The target was a nitrogen fixation protein from Hyphomicrobiales, or possibly one domain of it.

Target sequence: MRVAVASDDFLNVTGHAGKAVRFLVYEAEANVPPREVGRLDLAADLTIHEFRCDGPHPLFGMRAVIAGSAGAGFVRRLAEHGVETAITAERDPATAVSHWAAGTLAPPGPHDHEGGCGCNCG

Starting nanobody, numbered sequentially along the chain: QVQLQESGGGLVQAGGSLRLSCAASGYDFDDGLTGWYRQAPGKEREFVAAIGYDDRTRYADSVKGRFTISRDNAKNTVYLQMNSLKPEDTAVYYCAAAEGTGSAKEYWGQGTQVTVSS

Here is the predicted structure of the unmutated complex.
Amino acid sequence: MRVAVASDDFLNVTGHAGKAVRFLVYEAEANVPPREVGRLDLAADLTIHEFRCDGPHPLFGMRAVIAGSAGAGFVRRLAEHGVETAITAERDPATAVSHWAAGTLAPPGPHDHEGGCGCNCG
Amino acid sequence: QVQLQESGGGLVQAGGSLRLSCAASGYDFDDGLTGWYRQAPGKEREFVAAIGYDDRTRYADSVKGRFTISRDNAKNTVYLQMNSLKPEDTAVYYCAAAEGTGSAKEYWGQGTQVTVSS
């Protein structure tokens, strides 16, 4: 299973997934240490917030996206493409992926909530 | 350079079938997300079907049960089998792909015309 983690510095789980340009990409399965298999470094017009067209997007091919926060629009749009969004207080990307695969991922912290993200493809 | 080339379009009577092909050069379909999109005259382009690197598929509600997307990795080709075609399926069909890692470039084919007569 490929899982993307929003990570502005490629070191930590970061928030604002709809505006994020950087993601770590892991291969994950239950009870196996996750393996980083690649990275996404999106152009500014390819963030989910800016992605306006009906077309393929690398995040639409993931099993899930893990982030510190994401707007309701981001969550809805990924769900429309069969992609789970998982929001967490966990800061370590590999730990977050491992816990997601096991169904034990820590929930978001009280200050990680963000407002909705409006997304259109056009 | 990456190129996607669609083929297999044409004129068909309602109730008939067509198989579209999308062949790639300079891009491996098993490393990302590939989809079919269509645009009818006077309408916006719309999603038809997609296949991921893990063979997970998705379909628009309007084509579910009639269309099947598949990938042949040995031929580096993605297919769209279209059955029980309706006049409403008339459109230019585009193959498109997005890389699963890196700069996340997306690629589009030139399109192939499908015309379904009543």

All structures and outcomes here are computed predictions, and none was measured in an experiment.

Trial 1 combined p.Ala98Val and p.Gly102Leu in the binder's CDR3 and came out about level with the starting design, which remained the incumbent. Val98 kept alanine's contacts with target Pro56 and His57 and also reached Pro58. Leu102 lost glycine's backbone hydrogen bonds to target Arg39 and Asp41. Binder Thr101 changed partners and picked up a backbone bond to Arg39, so gains and losses may have cancelled.

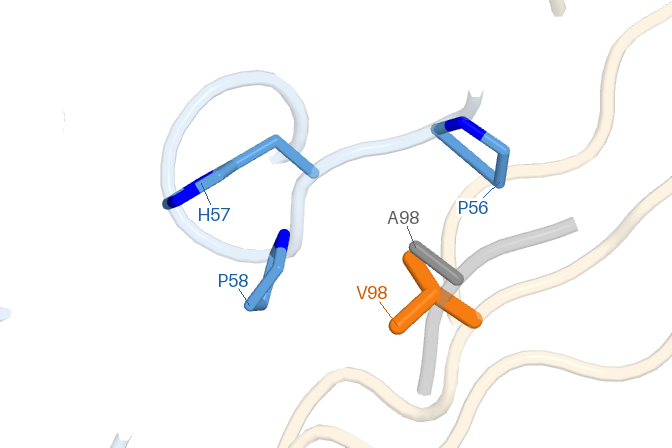
The p.Ala98Val site, with the old side chain in gray, the new one in orange, and target Pro56, His57 and Pro58 in blue. Each close-up shows one of several predicted models, with close polar atoms joined by dashes; the text follows the consensus of the predictions, so the two can differ.

Trial 2, p.Tyr53Val with p.Ala96Ser, underperformed in silico. In CDR2, Val53 still lay against target Arg2 but lacked tyrosine's hydrogen bond to its backbone. Ser96 in CDR3 retained the contact with target Pro56. Either the missing bond or a hydroxyl beside the nonpolar proline ring could have been the cost.

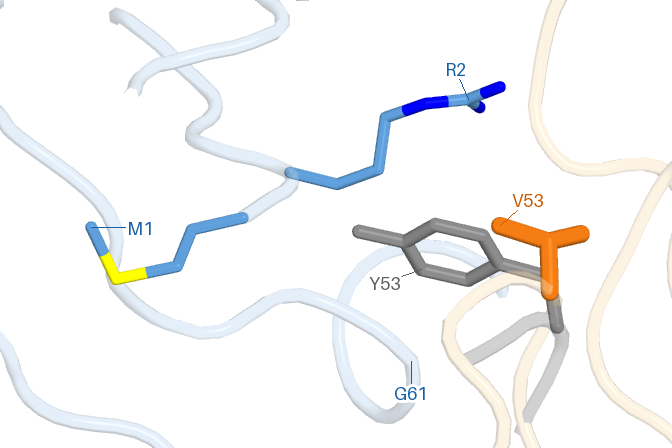
The p.Tyr53Val site beside target Met1, Arg2 and Gly61.

In trial 3, p.Arg56Leu and p.Gly100Pro had a negative predicted effect. Arg56 in CDR2 had rested against target Arg63 and hydrogen-bonded to the backbone of target Gly82. Leucine removed the pairing of like charges, but also the bond and most of the contact, which may have mattered more. Pro100 in CDR3, like glycine, only grazed the target.

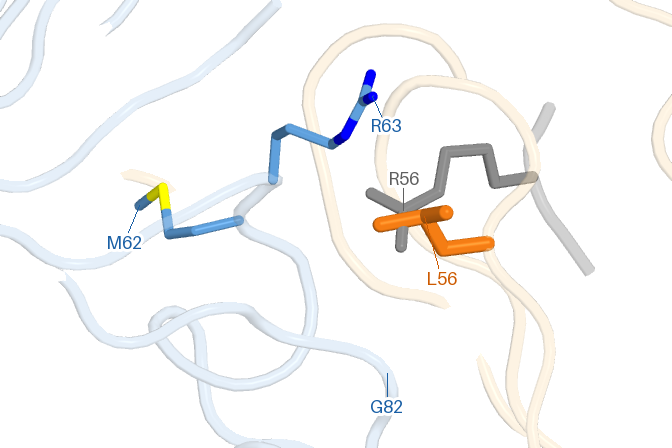
The p.Arg56Leu site with target Met62, Arg63 and Gly82.

Trial 4 paired p.Ala97Leu with p.Gly102Leu and came out far behind in the prediction. No reliable placement on the target emerged, so the new contacts were unknown. In the incumbent's CDR3, Ala97 had only brushed target Pro56, whereas Gly102 had bonded to the target strand at Arg39 and Asp41.

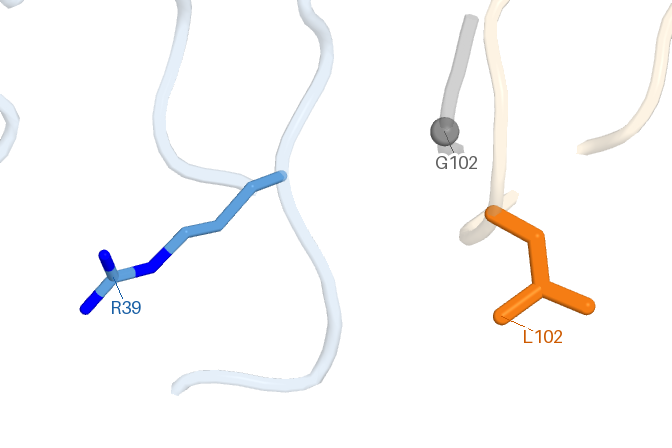
The p.Gly102Leu site next to target Arg39.

Trial 5 introduced p.Leu33Arg and p.Arg58Lys and underperformed heavily, with no dependable model of the complex. Leu33 in CDR1 had covered target Pro56, Phe60 and Gly61, a largely nonpolar patch probably ill suited to a charge. In CDR2, lysine may not have reproduced Arg58's bond to the backbone of target Glu80 or its contact with His81.

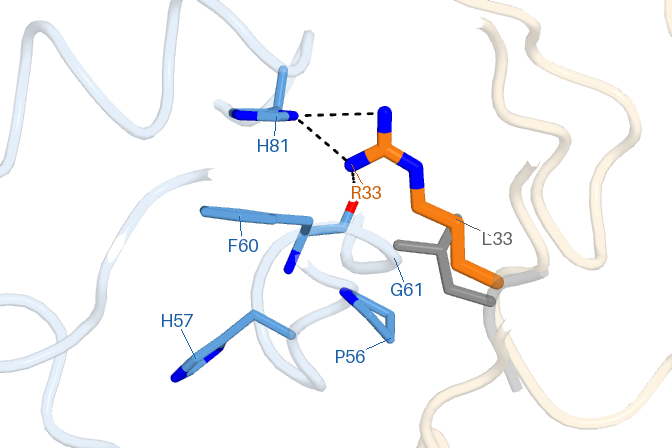
The p.Leu33Arg site among target Pro56, His57, Phe60, Gly61 and His81.

For p.Arg56His with p.Gly102Arg, in trial 6, the predicted effect was strongly negative. The binder's position became uncertain. Both original residues had hydrogen-bonded to the target backbone, Arg56 at Gly82 and Gly102 at Arg39 and Asp41, so two separate anchors may have been disturbed at once.

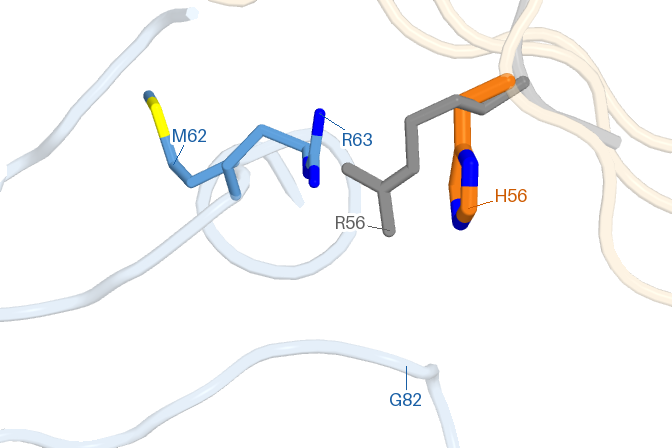
The p.Arg56His site with target Met62, Arg63 and Gly82.

Trial 7 made two CDR1 mutations, p.Asp31Val and p.Leu33Ser, and fell far behind without a trustworthy pose. Binder Asp31 had made only marginal contact with target Arg2. Trading Leu33 for a small polar residue could have uncovered target Pro56 and Phe60, though the two effects could not be separated.

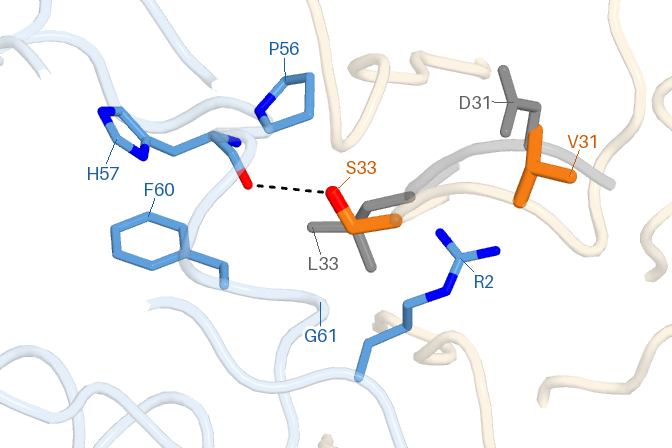
The p.Leu33Ser and p.Asp31Val sites with target Arg2, Pro56, His57, Phe60 and Gly61.

In trial 8, p.Tyr53Asp and p.Ala104Leu greatly underperformed in silico, and the binding mode was unresolved. Aspartate offered a charge complementary to target Arg2 but removed the ring that had lain against it. Leucine may have fitted poorly where Ala104 in CDR3 had met target Pro58.

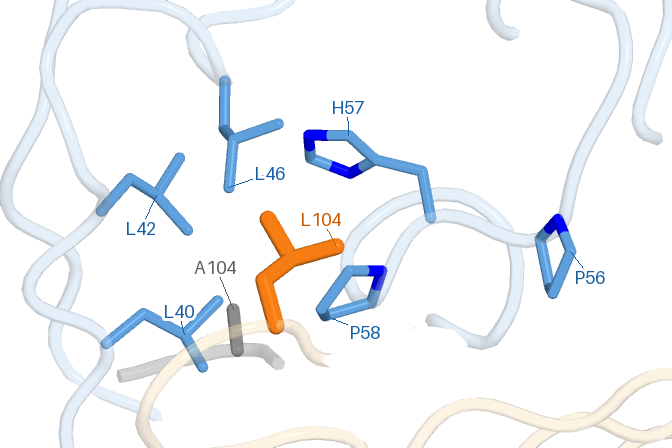
The p.Ala104Leu site with target Leu40, Leu42, Leu46 and Pro56 to Pro58.

Trial 9, p.Ala97Leu with p.Ala104Asp, also came out far behind and could not be placed reliably. Both alanines had been near target prolines, Ala97 loosely at Pro56 and Ala104 against Pro58. Burying a carboxylate on such a surface is usually costly, although the added bulk at binder position 97 could equally have been responsible.

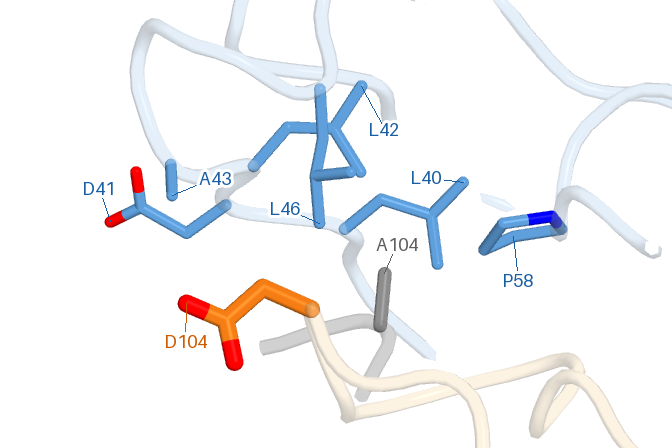
The p.Ala104Asp site with target Leu40 to Ala43, Leu46 and Pro58.

The mutations of trial 10, p.Ala96Met and p.Thr101Ser, had a large negative predicted effect and left the interface undefined. Methionine may have crowded target Pro56, which alanine already touched. Serine lacked the methyl group of binder Thr101, a residue that had sat against target Val25 and Gly38.

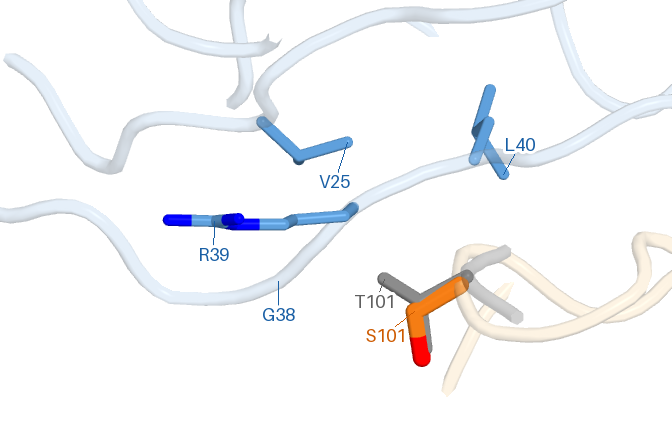
The p.Thr101Ser site with target Val25, Gly38, Arg39 and Leu40.

Trial 11 combined p.Ala98Glu and p.Glu106Phe and trailed the incumbent by a wide margin, yielding no credible pose. Glutamate put a long, charged side chain where alanine had fitted against target Pro56 and His57, a plausible mismatch. Glu106 in CDR3 had only skimmed target Leu46, Phe51 and Pro56, and whether phenylalanine reached them was unknown.

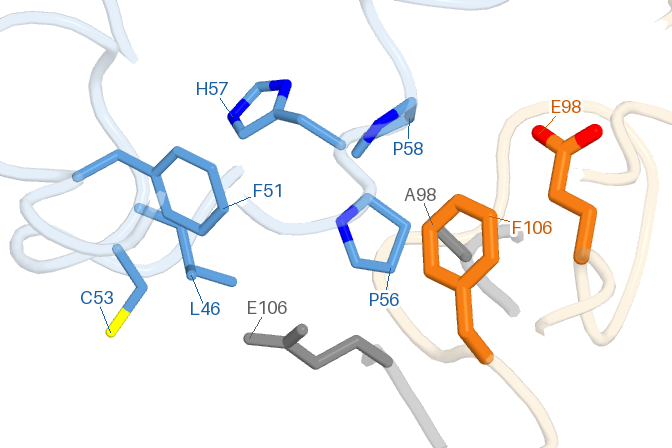
The p.Glu106Phe and p.Ala98Glu sites with target Leu46, Phe51, Cys53 and Pro56 to Pro58.

In trial 12, p.Tyr53Phe and p.Glu99Asp came out far behind in the prediction, again with no settled placement. Phenylalanine lacked the hydroxyl that presumably bonded to the backbone of target Arg2, while Glu99 in CDR3 had scarcely met target Pro58. The old contacts did not fully explain so large a loss from such conservative mutations.

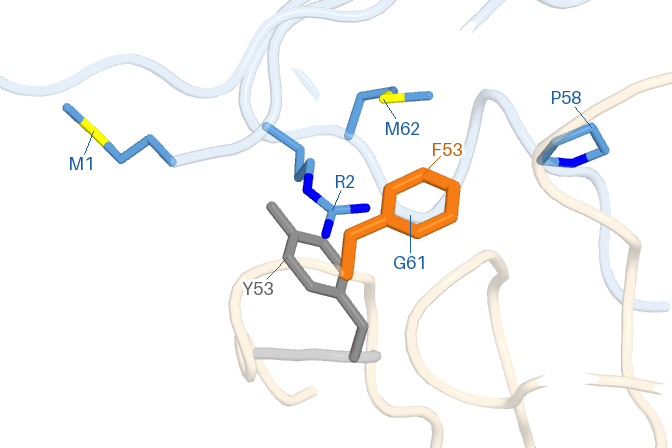
The p.Tyr53Phe site with target Met1, Arg2, Pro58, Gly61 and Met62.

Trial 13, p.Leu33Phe with p.Tyr53Ile, underperformed the incumbent. Phe33 covered the same target residues as leucine, and binder Ala98 gained contact with target Pro58. Ile53 touched target Arg2 and Gly61 and formed a backbone bond with Gly61, but tyrosine's bond to Arg2 was gone. The new contacts may not have made up for losing the tyrosine.

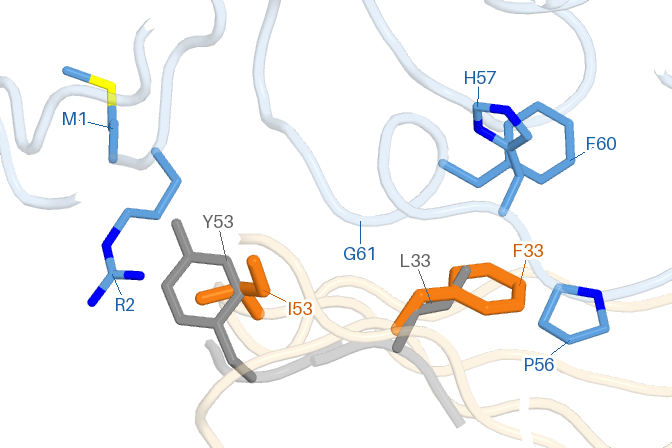
The p.Leu33Phe and p.Tyr53Ile sites with target Met1, Arg2, Pro56, His57, Phe60 and Gly61.

With p.Arg56Ile and p.Gly100Val, trial 14 had a negative predicted effect. Ile56 made no lasting contact, giving up target Arg63 and Gly82, and Val100 touched the surface only lightly. Among other shifts, binder Arg58 moved its hydrogen bond from target Glu80 to His81, and binder Ala98 lost target His57. As in trial 3, a nonpolar residue seemed a poor substitute for Arg56.

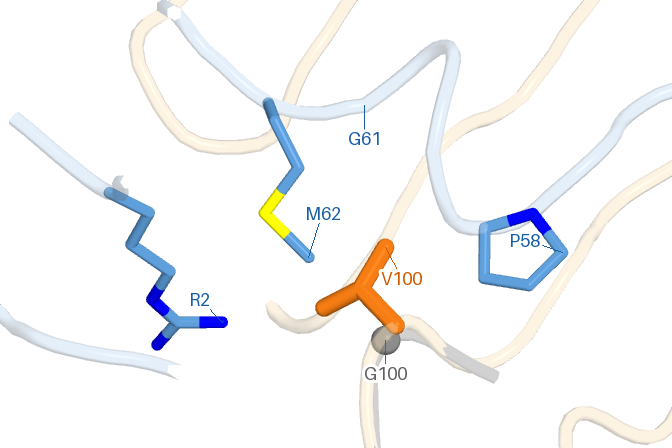
The p.Gly100Val site with target Arg2, Pro58, Gly61 and Met62.

Trial 15 introduced p.Arg56Pro and p.Ala98Pro and underperformed severely, leaving the pose in doubt. Proline could not donate arginine's hydrogen bond to target Gly82. It also restricts the backbone, which may have distorted either loop, including the stretch where binder Ala98 had met target Pro56 and His57.

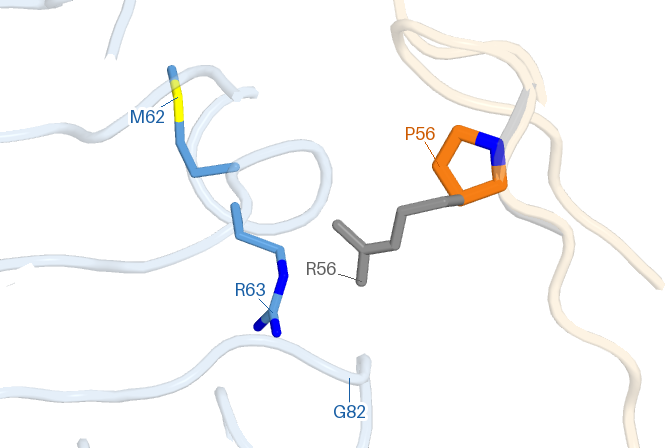
The p.Arg56Pro site, with the variant laid onto the earlier design's pose, beside target Met62, Arg63 and Gly82.

In trial 16, p.Glu99Val and p.Gly102Leu came out behind. Neither new residue held a steady contact, so the backbone bonds to target Arg39 and Asp41 disappeared, and binder Thr101 left target Val25 and Gly38. Binder Ala98 and Ala104 gained target Pro58 and Leu42, respectively, apparently too little to offset the release of the strand.

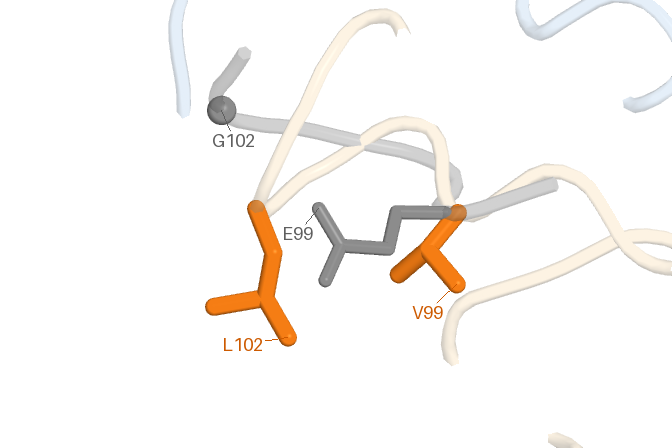
The p.Gly102Leu and p.Glu99Val sites, with the old binder laid onto the new pose and no target residue close enough to draw.

Trial 17 paired p.Leu33Tyr with p.Ala98Val and came out far ahead in the prediction, becoming the incumbent. Tyr33 covered target Pro56, Phe60 and Gly61, as leucine had, and Val98 added target Pro58 to alanine's contacts. Binder Tyr53 moved its hydrogen bond from the backbone of target Arg2 to that of Pro58 and gained contact with Gly61 and Met62. Framework Phe47 lost a backbone bond to target Asp54.

A closer fit around the target loop may have produced the gain. Neither mutation was tried alone, and Val98 had brought no net benefit alongside Leu102, so the credit belonged to the pair.

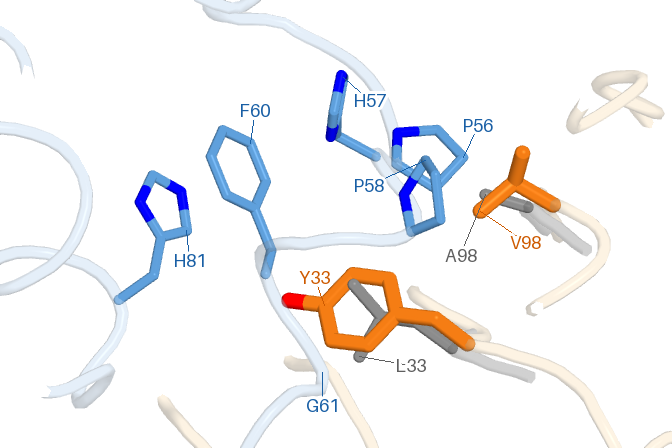
The p.Leu33Tyr and p.Ala98Val sites with target Pro56 to Pro58, Phe60, Gly61 and His81.

Trial 18 added p.Arg56Gln and p.Gly102Asp to this incumbent, and the predicted effect was strongly negative. Binder Arg56 had by then bonded to the backbones of both target Met62 and Gly82, whereas glutamine merely brushed Arg63 and Gly82. Asp102 kept the backbone bond to target Arg39 but lost the one to Asp41, perhaps because the two carboxylates repelled each other.

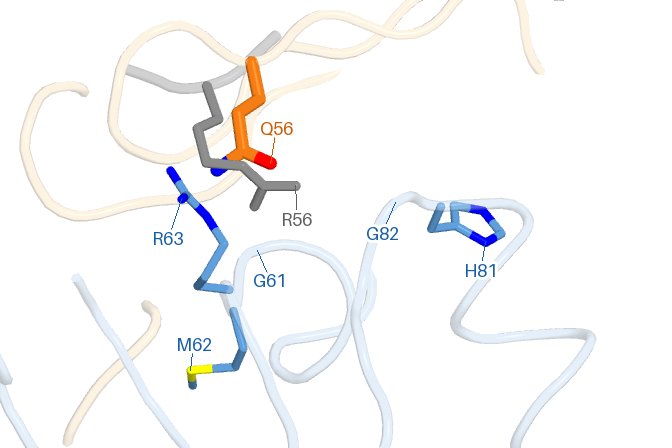
The p.Arg56Gln site with target Gly61, Met62, Arg63, His81 and Gly82.

Trial 19, p.Asp30Ser with p.Ala104Pro, outperformed the incumbent in silico and replaced it. Pro104 kept alanine's contact with target Pro58 and added Leu40 and Leu42, suggesting that its compact ring suited this nonpolar patch. Binder Glu106 gained contact with target Phe51, and the charges of binder Arg56 and target Arg63 were no longer close. Position 30 in CDR1 had no stable contact before or after, but an indirect contribution could not be excluded.

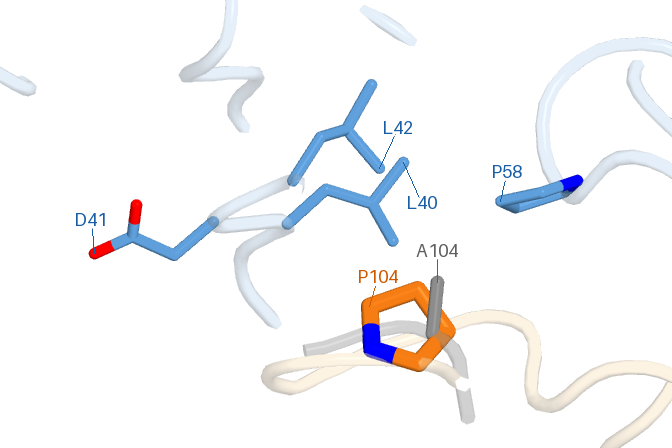
The p.Ala104Pro site with target Leu40, Asp41, Leu42 and Pro58.

The best design overall carried p.Asp30Ser, p.Leu33Tyr, p.Ala98Val and p.Ala104Pro. It came out far ahead of the starting nanobody, with a confidently predicted interface.

Final sequence: QVQLQESGGGLVQAGGSLRLSCAASGYDFSDGYTGWYRQAPGKEREFVAAIGYDDRTRYADSVKGRFTISRDNAKNTVYLQMNSLKPEDTAVYYCAAVEGTGSPKEYWGQGTQVTVSS

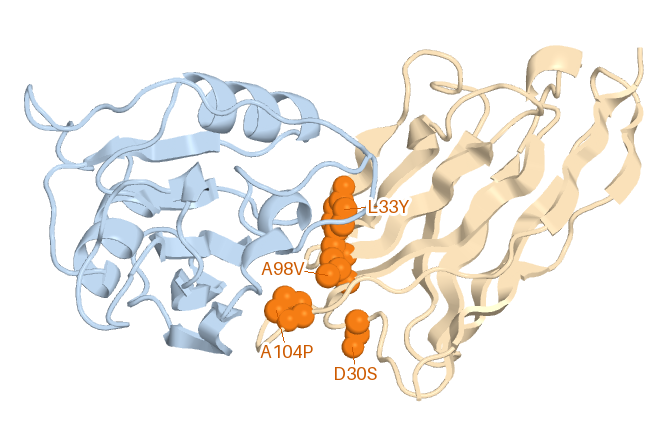
The whole final complex, with the target in pale blue, the binder in pale orange and the side chains that differ from the start as orange spheres.

The predictions favored a binder that closely enclosed the target loop from Asp54 to Gly61. The best combination placed aromatic Tyr33 over target Pro56, Phe60 and Gly61, modestly sized, nonpolar Val98 against Pro56 to Pro58, and compact Pro104 against Leu40, Leu42 and Pro58. Binder Ala96, Glu106 and framework Tyr37 and Trp108 also surrounded target Pro56, while binder Phe47 again made its backbone bond to Asp54.

Around this core, the predictions favored keeping hydrogen bonds to the target backbone: from binder Tyr53 to Pro58, from binder Arg56 to Met62 and Gly82, from binder Arg58 to Glu80 and His81, and from binder Gly102 to Arg39 and Asp41. Neighboring Thr101 rested on target Val25 and Gly38. Every variant that replaced Tyr53 or Arg56 fell behind, despite the like charge near Arg56, and none that replaced Gly102 came out ahead.

They also argued against arginine or serine at binder position 33, serine or methionine at 96, leucine at 97, glutamate or proline at 98, and leucine or aspartate at 104. Because mutations always came in pairs, each preference at a single position remained an inference.